# Side-chain changes in a minibinder against a YwpF-like protein

The starting design is an 89-residue helical minibinder that lies across the strands of its target, a YwpF-like family protein from Bacillaceae. Its third helix makes most of the contact, with the first and fourth at the edges.

Target sequence: MKTFKLIEFQMENKEKKVVHIPLTDGLIINKENEKNTWLIELFIEEKYANRFDEFTMDDEIPVQVIITKQENNPAFFTMKLVSQKKIDSFYSILLEGQLSKPPFSFAEQLLESLIEKGLTGPTLLSSFQEKIRNQRKAGHTKQLDQKKH

Starting design: QNEEEVEFVEEAFEEDLEKIREALKKGDFEEAMKIVIMTIEEFKELYRKYKKKFIDVLIRFLIRLRRILSVNGLSTEIADRLLEYILDQ

Predicted structure:
């Protein structure tokens, strides 16, 4: 199966700031086409939908997502807005694009997040090392894992 | 790929999705399910006849149908199975 649960979604806005989009639910699909296109559906409360108003269909949006389990390392994509559809008090927002490499600042961001969770000393170091190791694996194995669902 | 033809087909499916949503909002589950069935038959015919020509429209339709059913507390199994089917191609 090529579909996965989307746990977290963050994107860069036009001011190059990272914005977290709270999800009611989310879906990510590997289309496995010739362009290796991925499709993301965000199911969000109406009050968060206006954060997409600044983008046109041609804008490339750097995104960072957590897939399947909260503890997984993020995957990174370059996405374009495909459509927005209001469904009652929610929006279903579709984006599509390709995998991208983690930003150079990912290790610093990870370290800061672990410190914020209260990790120190040997526990901080081991958690950081494990997450970095897993991030390198995530970039190589995600396509393989998707073919097995 | 004819972009105008793809847009026309997508607009037709979006119209059906809106009718399904409106029927469910009124609590008319019989009418909603009749439209779901009709639209699924159109989906199957388009896929059978044209294969991947409209594949992106079909994927988007199934995602939206799934969400409409889910928000109304209905089973999403029909949309999930069809997504599995067309994505395994």
């Amino acid at each position: 199966m090529k579909t996965f649960k989307l746990i977290e979604f963050q994107m860069e806005n036009k001011e190059k700031k990272v914005v977290h989009i709270p999800l009611t639910d989310g879906l990510i699909i590997n289309k496995e086409n010739e362009k290796n296109t991925w499709l993301i559906e965000l199911f969000i409360e109406e009050k968060y939908a206006n954060r997409f108003d600044e983008f046109t269909m041609d804008d490339e949006i750097p995104v960072q997502v957590i897939i399947t389990k909260q503890e997984n390392n993020p995957a990174f994509f370059t996405m374009k807005l495909v459509s927005q559809k209001k469904i009652d008090s929610f929006y279903s927002i579709l984006l599509e694009g390709q995998l991208s490499k983690p930003p150079f600042s990912f290790a610093e961001q990870l370290l800061e997040s672990l410190i914020e969770k209260g990790l120190t000393g040997p526990t901080l170091l081991s958690s950081f090392q494990e997450k970095i190791r897993n991030q390198r694996k995530a970039g190589h194995t995600k396509q393989l894992d998707q073919k097995k669902h | 790929q004819n972009e105008e033809e793809v847009e026309f087909v997508e607009e037709a499916f979006e119209e059906d999705l809106e009718k399904i949503r409106e029927a469910l909002k009124k609590g008319d589950f019989e009418e909603a399910m009749k439209i779901v069935i009709m639209t699924i038959e159109e989906f199957k015919e388009l896929y059978r006849k044209y294969k991947k020509k409209f594949i992106d429209v079909l994927i988007r339709f199934l995602i939206r149908l799934r969400r409409i059913l889910s928000v109304n507390g209905l089973s999403t199994e029909i949309a999930d199975r069809l997504l599995e089917y067309i994505l395994d191609q």

All structures and binding effects here come from computer prediction, not measurement. Each step changes one binder residue in the parent sequence, the best design up to that point.

## Step 1: histidine in place of Arg67

Arg67, on helix 3, forms salt bridges with the target's Asp25 and Glu41 and lies against its Phe43 and Ile87. Can histidine fill this role?

Result: The change is predicted to diminish binding sharply, and no reliable pose emerges. A short, mostly neutral ring probably cannot reproduce arginine's contacts.

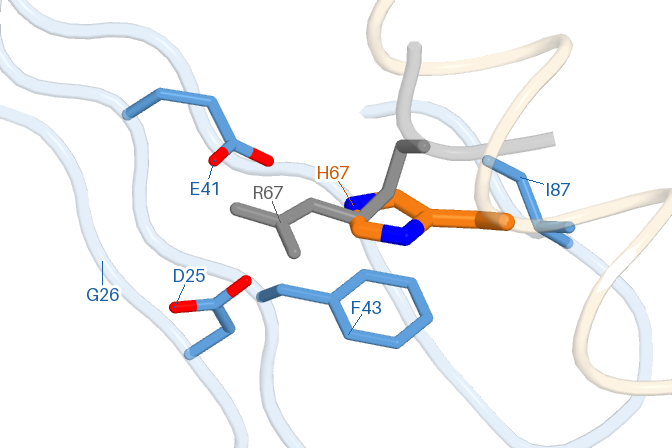
Histidine (orange) in place of Arg67 (gray), with target residues (blue) including Asp25, Glu41 and Phe43. Throughout, dashed lines are the polar contacts of just the one model drawn; only those that persist from model to model count as bonds in the text.

## Step 2: phenylalanine in place of Ile63

Ile63, on helix 3, nestles against the target's Leu27, Ile29, Leu39 and Glu41. How does a larger hydrophobic residue fare?

Result: It ranks far lower, with no dependable placement on the target. The rigid ring may be too bulky for this patch.

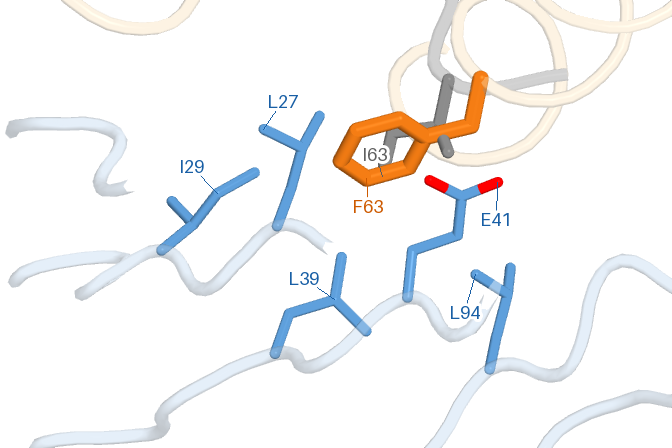
Phenylalanine in place of Ile63, with target Leu27, Ile29, Leu39 and Glu41.

## Step 3: histidine in place of Arg64

Arg64, on helix 3, hydrogen-bonds to the target's Ser83 and Ser92 and touches its Lys85 and Leu94. What does histidine do here?

Result: It is predicted to boost binding, and the variant becomes the parent sequence. His64 keeps only the Lys85 contact, while binder Asp56 now sits near the like-charged target Glu96. Removing a positive charge beside Lys85 may outweigh the lost hydrogen bonds.

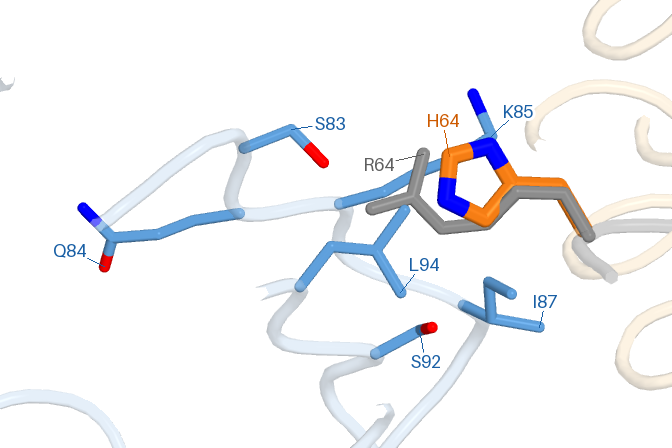
Histidine in place of Arg64, with target Ser83, Lys85, Ser92 and Leu94.

## Step 4: lysine in place of Arg67

Arg67 pairs with the target's Asp25 and Glu41 and touches its Phe43 and Ile87. What happens with another positive side chain?

Result: The variant is expected to be a much weaker binder. Lys67 retains the salt bridges and Phe43 but loses Ile87. Charge alone seems insufficient, so arginine's reach and flat guanidinium group probably matter.

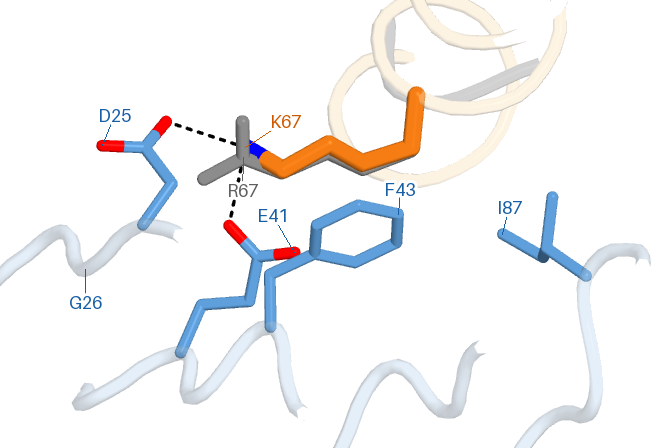
Lysine in place of Arg67, with target Asp25, Glu41, Phe43 and Ile87.

## Step 5: phenylalanine in place of Leu24

Leu24, on helix 1, has no lasting contact with the target. Does an aromatic ring make a difference?

Result: The ranking is essentially unchanged, so the parent sequence stays. Phe24 also remains off the interface, and a new hydrogen bond from binder Glu84 to target Thr3 brings no evident gain.

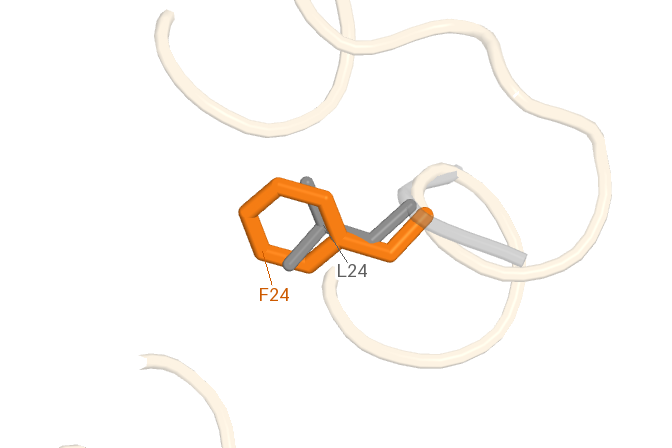
Phenylalanine in place of Leu24, with no target residue near enough to draw.

## Step 6: leucine in place of Arg60

Arg60, on helix 3, rests against the target's Leu94. How does leucine suit this neighbor?

Result: The change is computed to be unfavorable. Leu60 only grazes the target's Ser83 and Leu94, suggesting that it lacks the necessary reach.

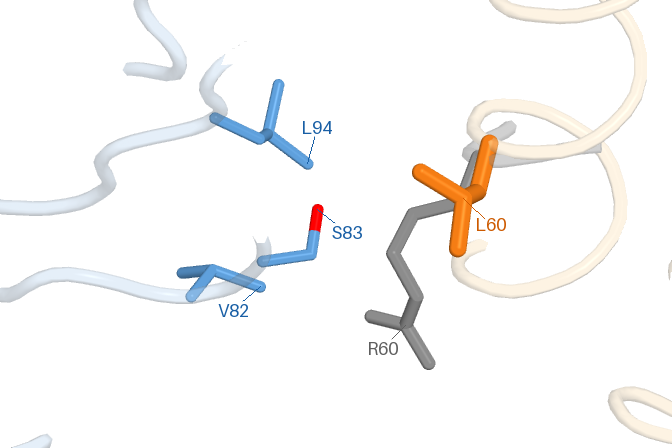
Leucine in place of Arg60, with target Val82, Ser83 and Leu94.

## Step 7: methionine in place of Arg67

Arg67 meets both the target's acidic pair and its hydrophobic Phe43 and Ile87. What does a long, neutral chain offer?

Result: Methionine is expected to reduce affinity greatly, and the binder finds no trustworthy pose. Methionine cannot form salt bridges, which probably contributes.

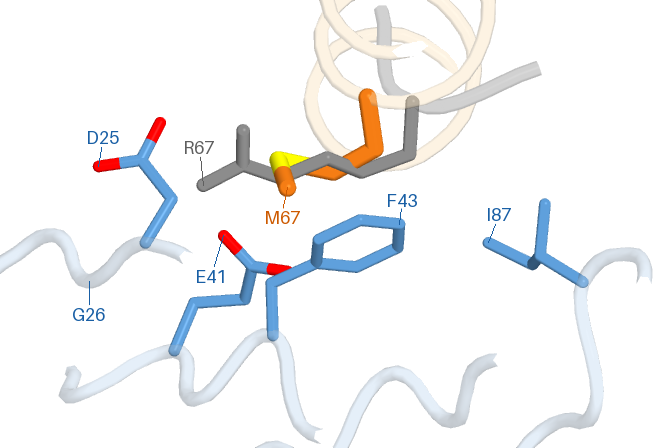
Methionine in place of Arg67, with target Asp25, Glu41, Phe43 and Ile87.

## Step 8: tyrosine in place of Asp56

Asp56, on helix 3, forms a salt bridge with the target's Lys31 but lies near its negative Glu96. What follows from removing the charge?

Result: This design ranks much lower. Tyr56 leans on Lys31 without a salt bridge, and binder Arg67 loses its close packing with target Glu41. The bridge appears to be worth more than relief from repulsion.

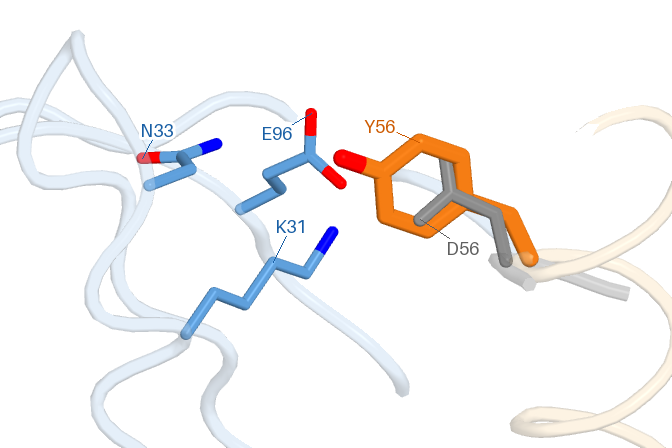
Tyrosine in place of Asp56, with target Lys31, Asn33 and Glu96.

## Step 9: phenylalanine in place of Glu84

Glu84, on helix 4, touches target Met1 in the starting design but has no consistent partner in the parent sequence. How does phenylalanine compare?

Result: It is predicted to diminish binding. Phe84 finds no partner either, and binder Arg67 no longer fits closely against target Glu41. The local contacts do not explain the decline.

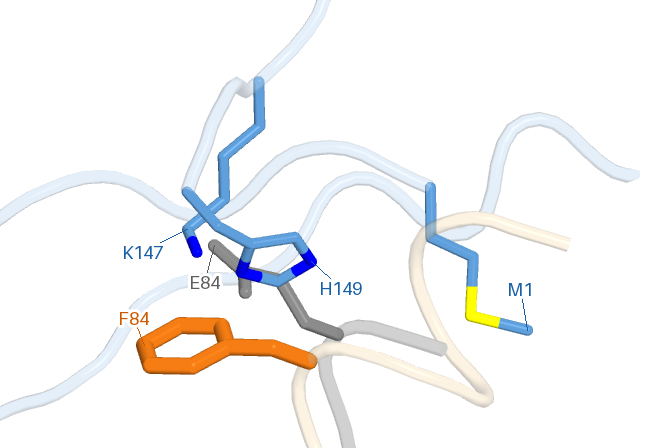
Phenylalanine in place of Glu84, with target Met1, Lys147 and His149.

## Step 10: aspartate in place of Arg67

Arg67 offers a positive charge to the target's Asp25 and Glu41. What does reversing that charge do?

Result: The variant ranks lower, though by less than the earlier replacements here. Asp67 sits near the like-charged Glu41, but touches the target's Phe43 and Ile87 and hydrogen-bonds to its Ser92. Binder Arg66 takes over the Asp25 salt bridge, which may cushion the loss.

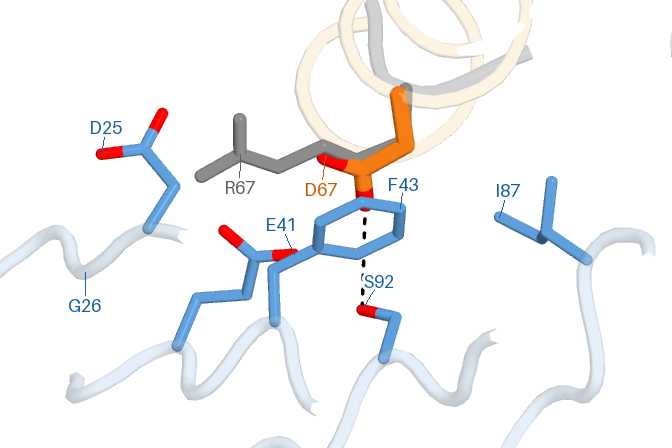
Aspartate in place of Arg67, with target Asp25, Glu41, Phe43 and Ser92.

## Step 11: leucine in place of Arg67

Besides its salt bridges, Arg67 contacts the target's Phe43 and Ile87. Can a branched hydrophobic residue serve?

Result: The change is computed to be highly unfavorable, and the pose becomes uncertain. Leucine offers the target's acidic pair nothing, a likely part of the cost.

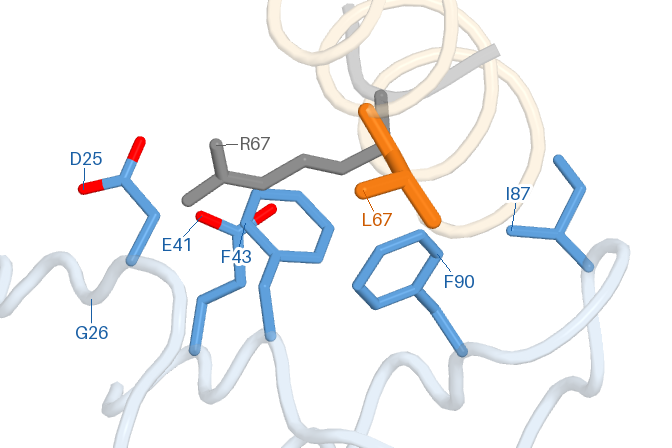
Leucine in place of Arg67, with target Asp25, Glu41, Phe43 and Ile87.

## Step 12: aspartate in place of Glu77

Glu77, on helix 4, makes no regular contact with the target. Does shortening it matter?

Result: Predicted binding stays about level, and the change is not kept. Asp77 preserves the charge and likewise stays clear of the target.

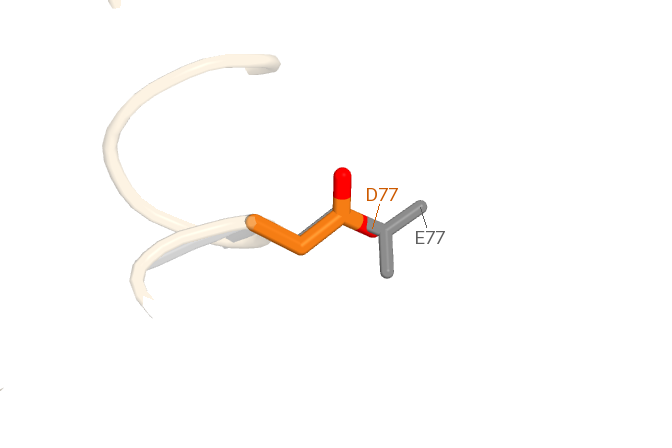
Aspartate in place of Glu77, with no target residue within drawing range.

## Step 13: methionine in place of Arg21

In the parent sequence, Arg21 on helix 1 forms a salt bridge with Asp88 in a target loop. How does a neutral chain fare?

Result: Methionine is expected to enhance affinity, and it joins His64 in the parent sequence. Met21 gives up the bridge and settles against target Ile87. Covering that hydrophobic side chain may be worth more than a probably exposed ion pair.

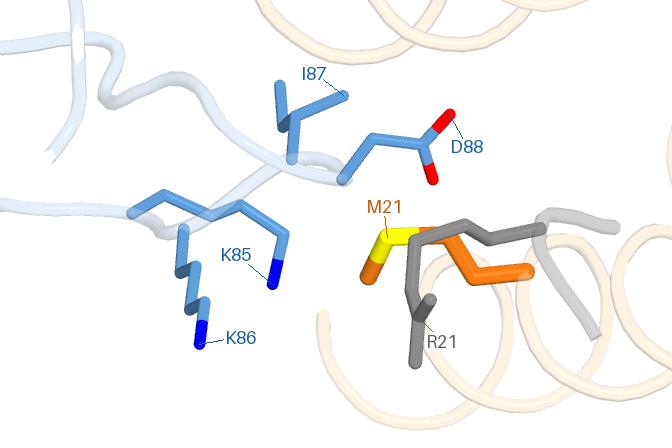
Methionine in place of Arg21, with target Lys85, Ile87 and Asp88.

## Step 14: alanine in place of Leu83

Leu83, on helix 4, does not consistently reach the target. What does trimming it do?

Result: The two designs rank about equally, so Leu83 stays. Ala83 is also out of contact, and binder Leu87 loses touch with target Ile29 at no apparent cost.

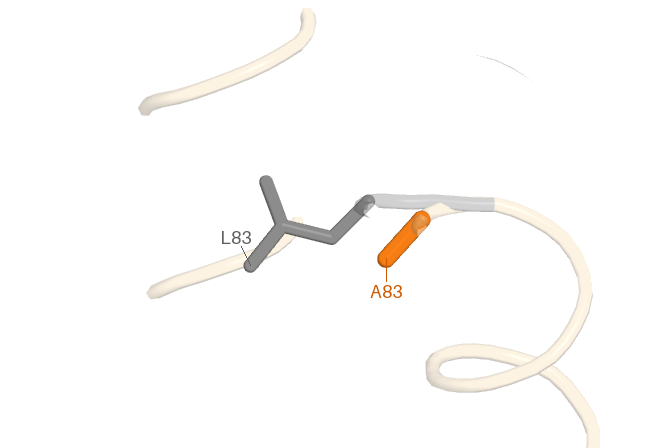
Alanine in place of Leu83, with no target residue close enough to show.

## Step 15: valine in place of Ile63

Ile63 now touches the target's Leu27, Glu41 and Leu94. How does a smaller branched residue fit?

Result: The change is computed to be roughly neutral and is not carried forward. Val63 keeps Leu27 and Glu41, while binder His64 picks up Leu94. Binder Ile59 gains target Lys31 and binder Arg60 pairs with target Glu96, but binder Val71 loses target Phe90. These shifts may cancel out.

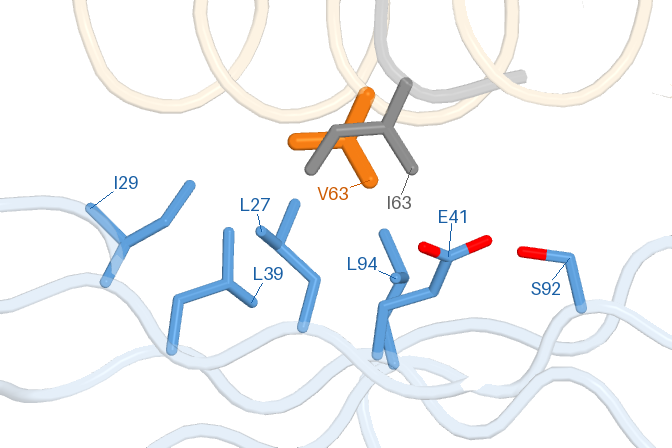
Valine in place of Ile63, with target Leu27, Glu41 and Leu94.

## Step 16: phenylalanine in place of Glu18

Glu18, on helix 1, forms a salt bridge with the target's Lys85. What is the effect of an uncharged ring?

Result: Expected affinity hardly moves, and the parent sequence stands. Phe18 makes no lasting contact. Binder Glu14 also pairs with Lys85, perhaps making Glu18 dispensable.

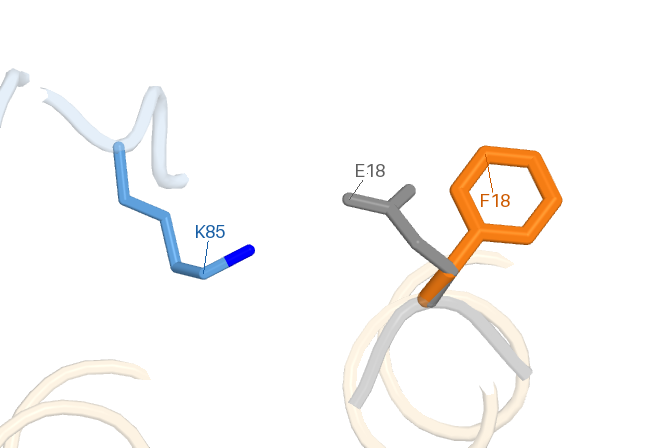
Phenylalanine in place of Glu18, with target Lys85.

## Step 17: alanine in place of Arg67

Arg67 spans the target's Asp25, Glu41, Phe43 and Ile87. What happens with only a methyl group?

Result: Alanine is predicted to diminish binding severely. It touches only Phe43, which binder Val71 no longer contacts. Losing both salt bridges and packing is the likely cause.

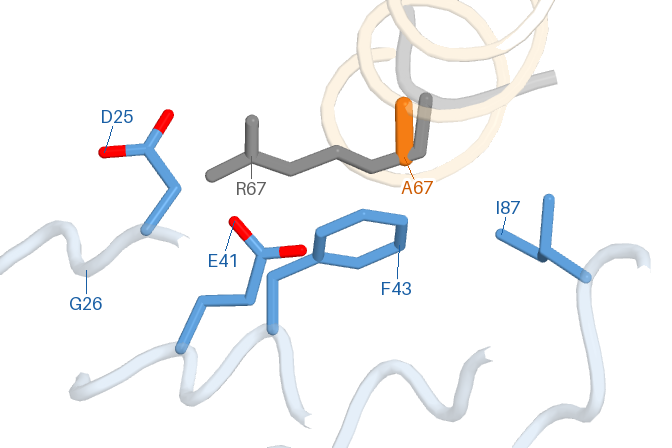
Alanine in place of Arg67, with target Asp25, Glu41, Phe43 and Ile87.

## Step 18: leucine in place of Arg67, alongside Met21

Arg67 still bridges to the target's Asp25 and Glu41, but the parent sequence has gained Met21 since step 11. How does leucine fare now?

Result: It again ranks far lower, without a credible pose. Met21 apparently cannot make up for the missing arginine.

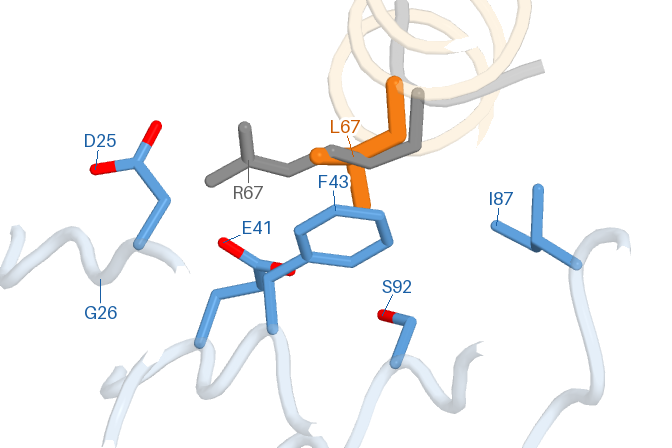
Leucine in place of Arg67, with target Asp25, Glu41, Ile87 and Ser92.

## Step 19: methionine in place of Arg67, alongside Met21

Arg67 holds the same acidic and hydrophobic partners on the target. What does the more flexible methionine do in this background?

Result: The variant is expected to be a far weaker binder, and its position is unresolved. Length and flexibility seem unable to replace arginine's polar tip.

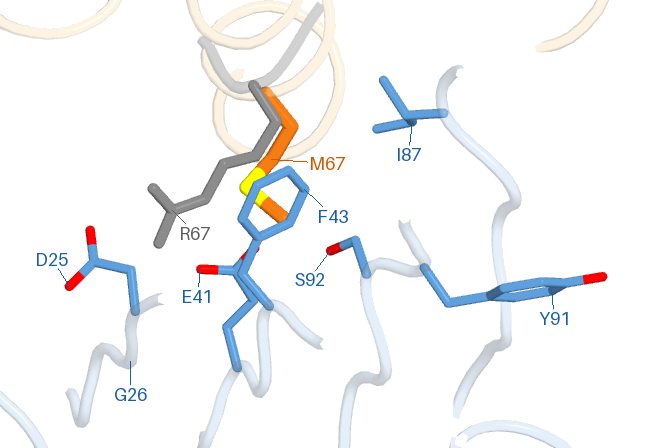
Methionine in place of Arg67, overlaid on the earlier design's pose, with target Asp25, Glu41 and Phe43.

## The final design

The best design carries histidine in place of Arg64 and methionine in place of Arg21. It ranks far higher than the starting design, and its interface is predicted with confidence.

Final sequence: QNEEEVEFVEEAFEEDLEKIMEALKKGDFEEAMKIVIMTIEEFKELYRKYKKKFIDVLIRFLIHLRRILSVNGLSTEIADRLLEYILDQ

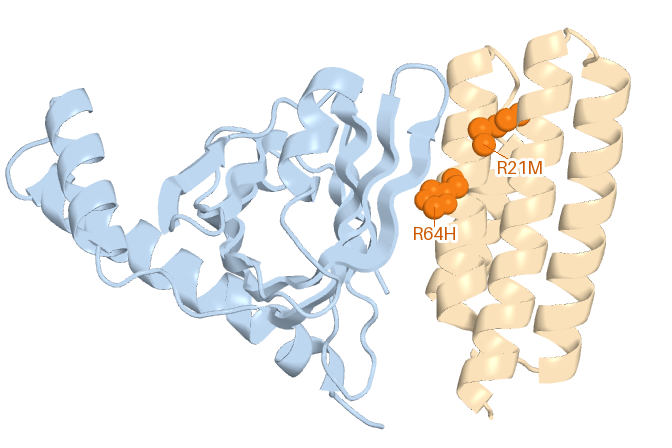
The final complex, with the target pale blue, the binder pale orange and the changed side chains as orange spheres.

## What this target wants from a binder

Above all, the predictions favor arginine at binder position 67, pairing with the target's Asp25 and Glu41 while lying against its Phe43 and Ile87. Along the same helix, they favor aspartate at 56 for target Lys31, a long side chain such as arginine at 60 for target Leu94, isoleucine or valine at 63 for target Leu27, and histidine over arginine at 64 beside target Lys85.

Around this core, methionine is favored at binder position 21, joining binder Ile68 against target Ile87. Binder Val71 covers the target's Phe43 and Phe90, and binder Glu14 pairs with its Lys85, though changes at 14, 68 and 71 are untested. Binder positions 18, 24, 77 and 83 tolerate the changes tried.

The predictions argue against replacing binder Arg67, even with lysine, against leucine at 60, and against the aromatic residues tried at 56, 63 and 84.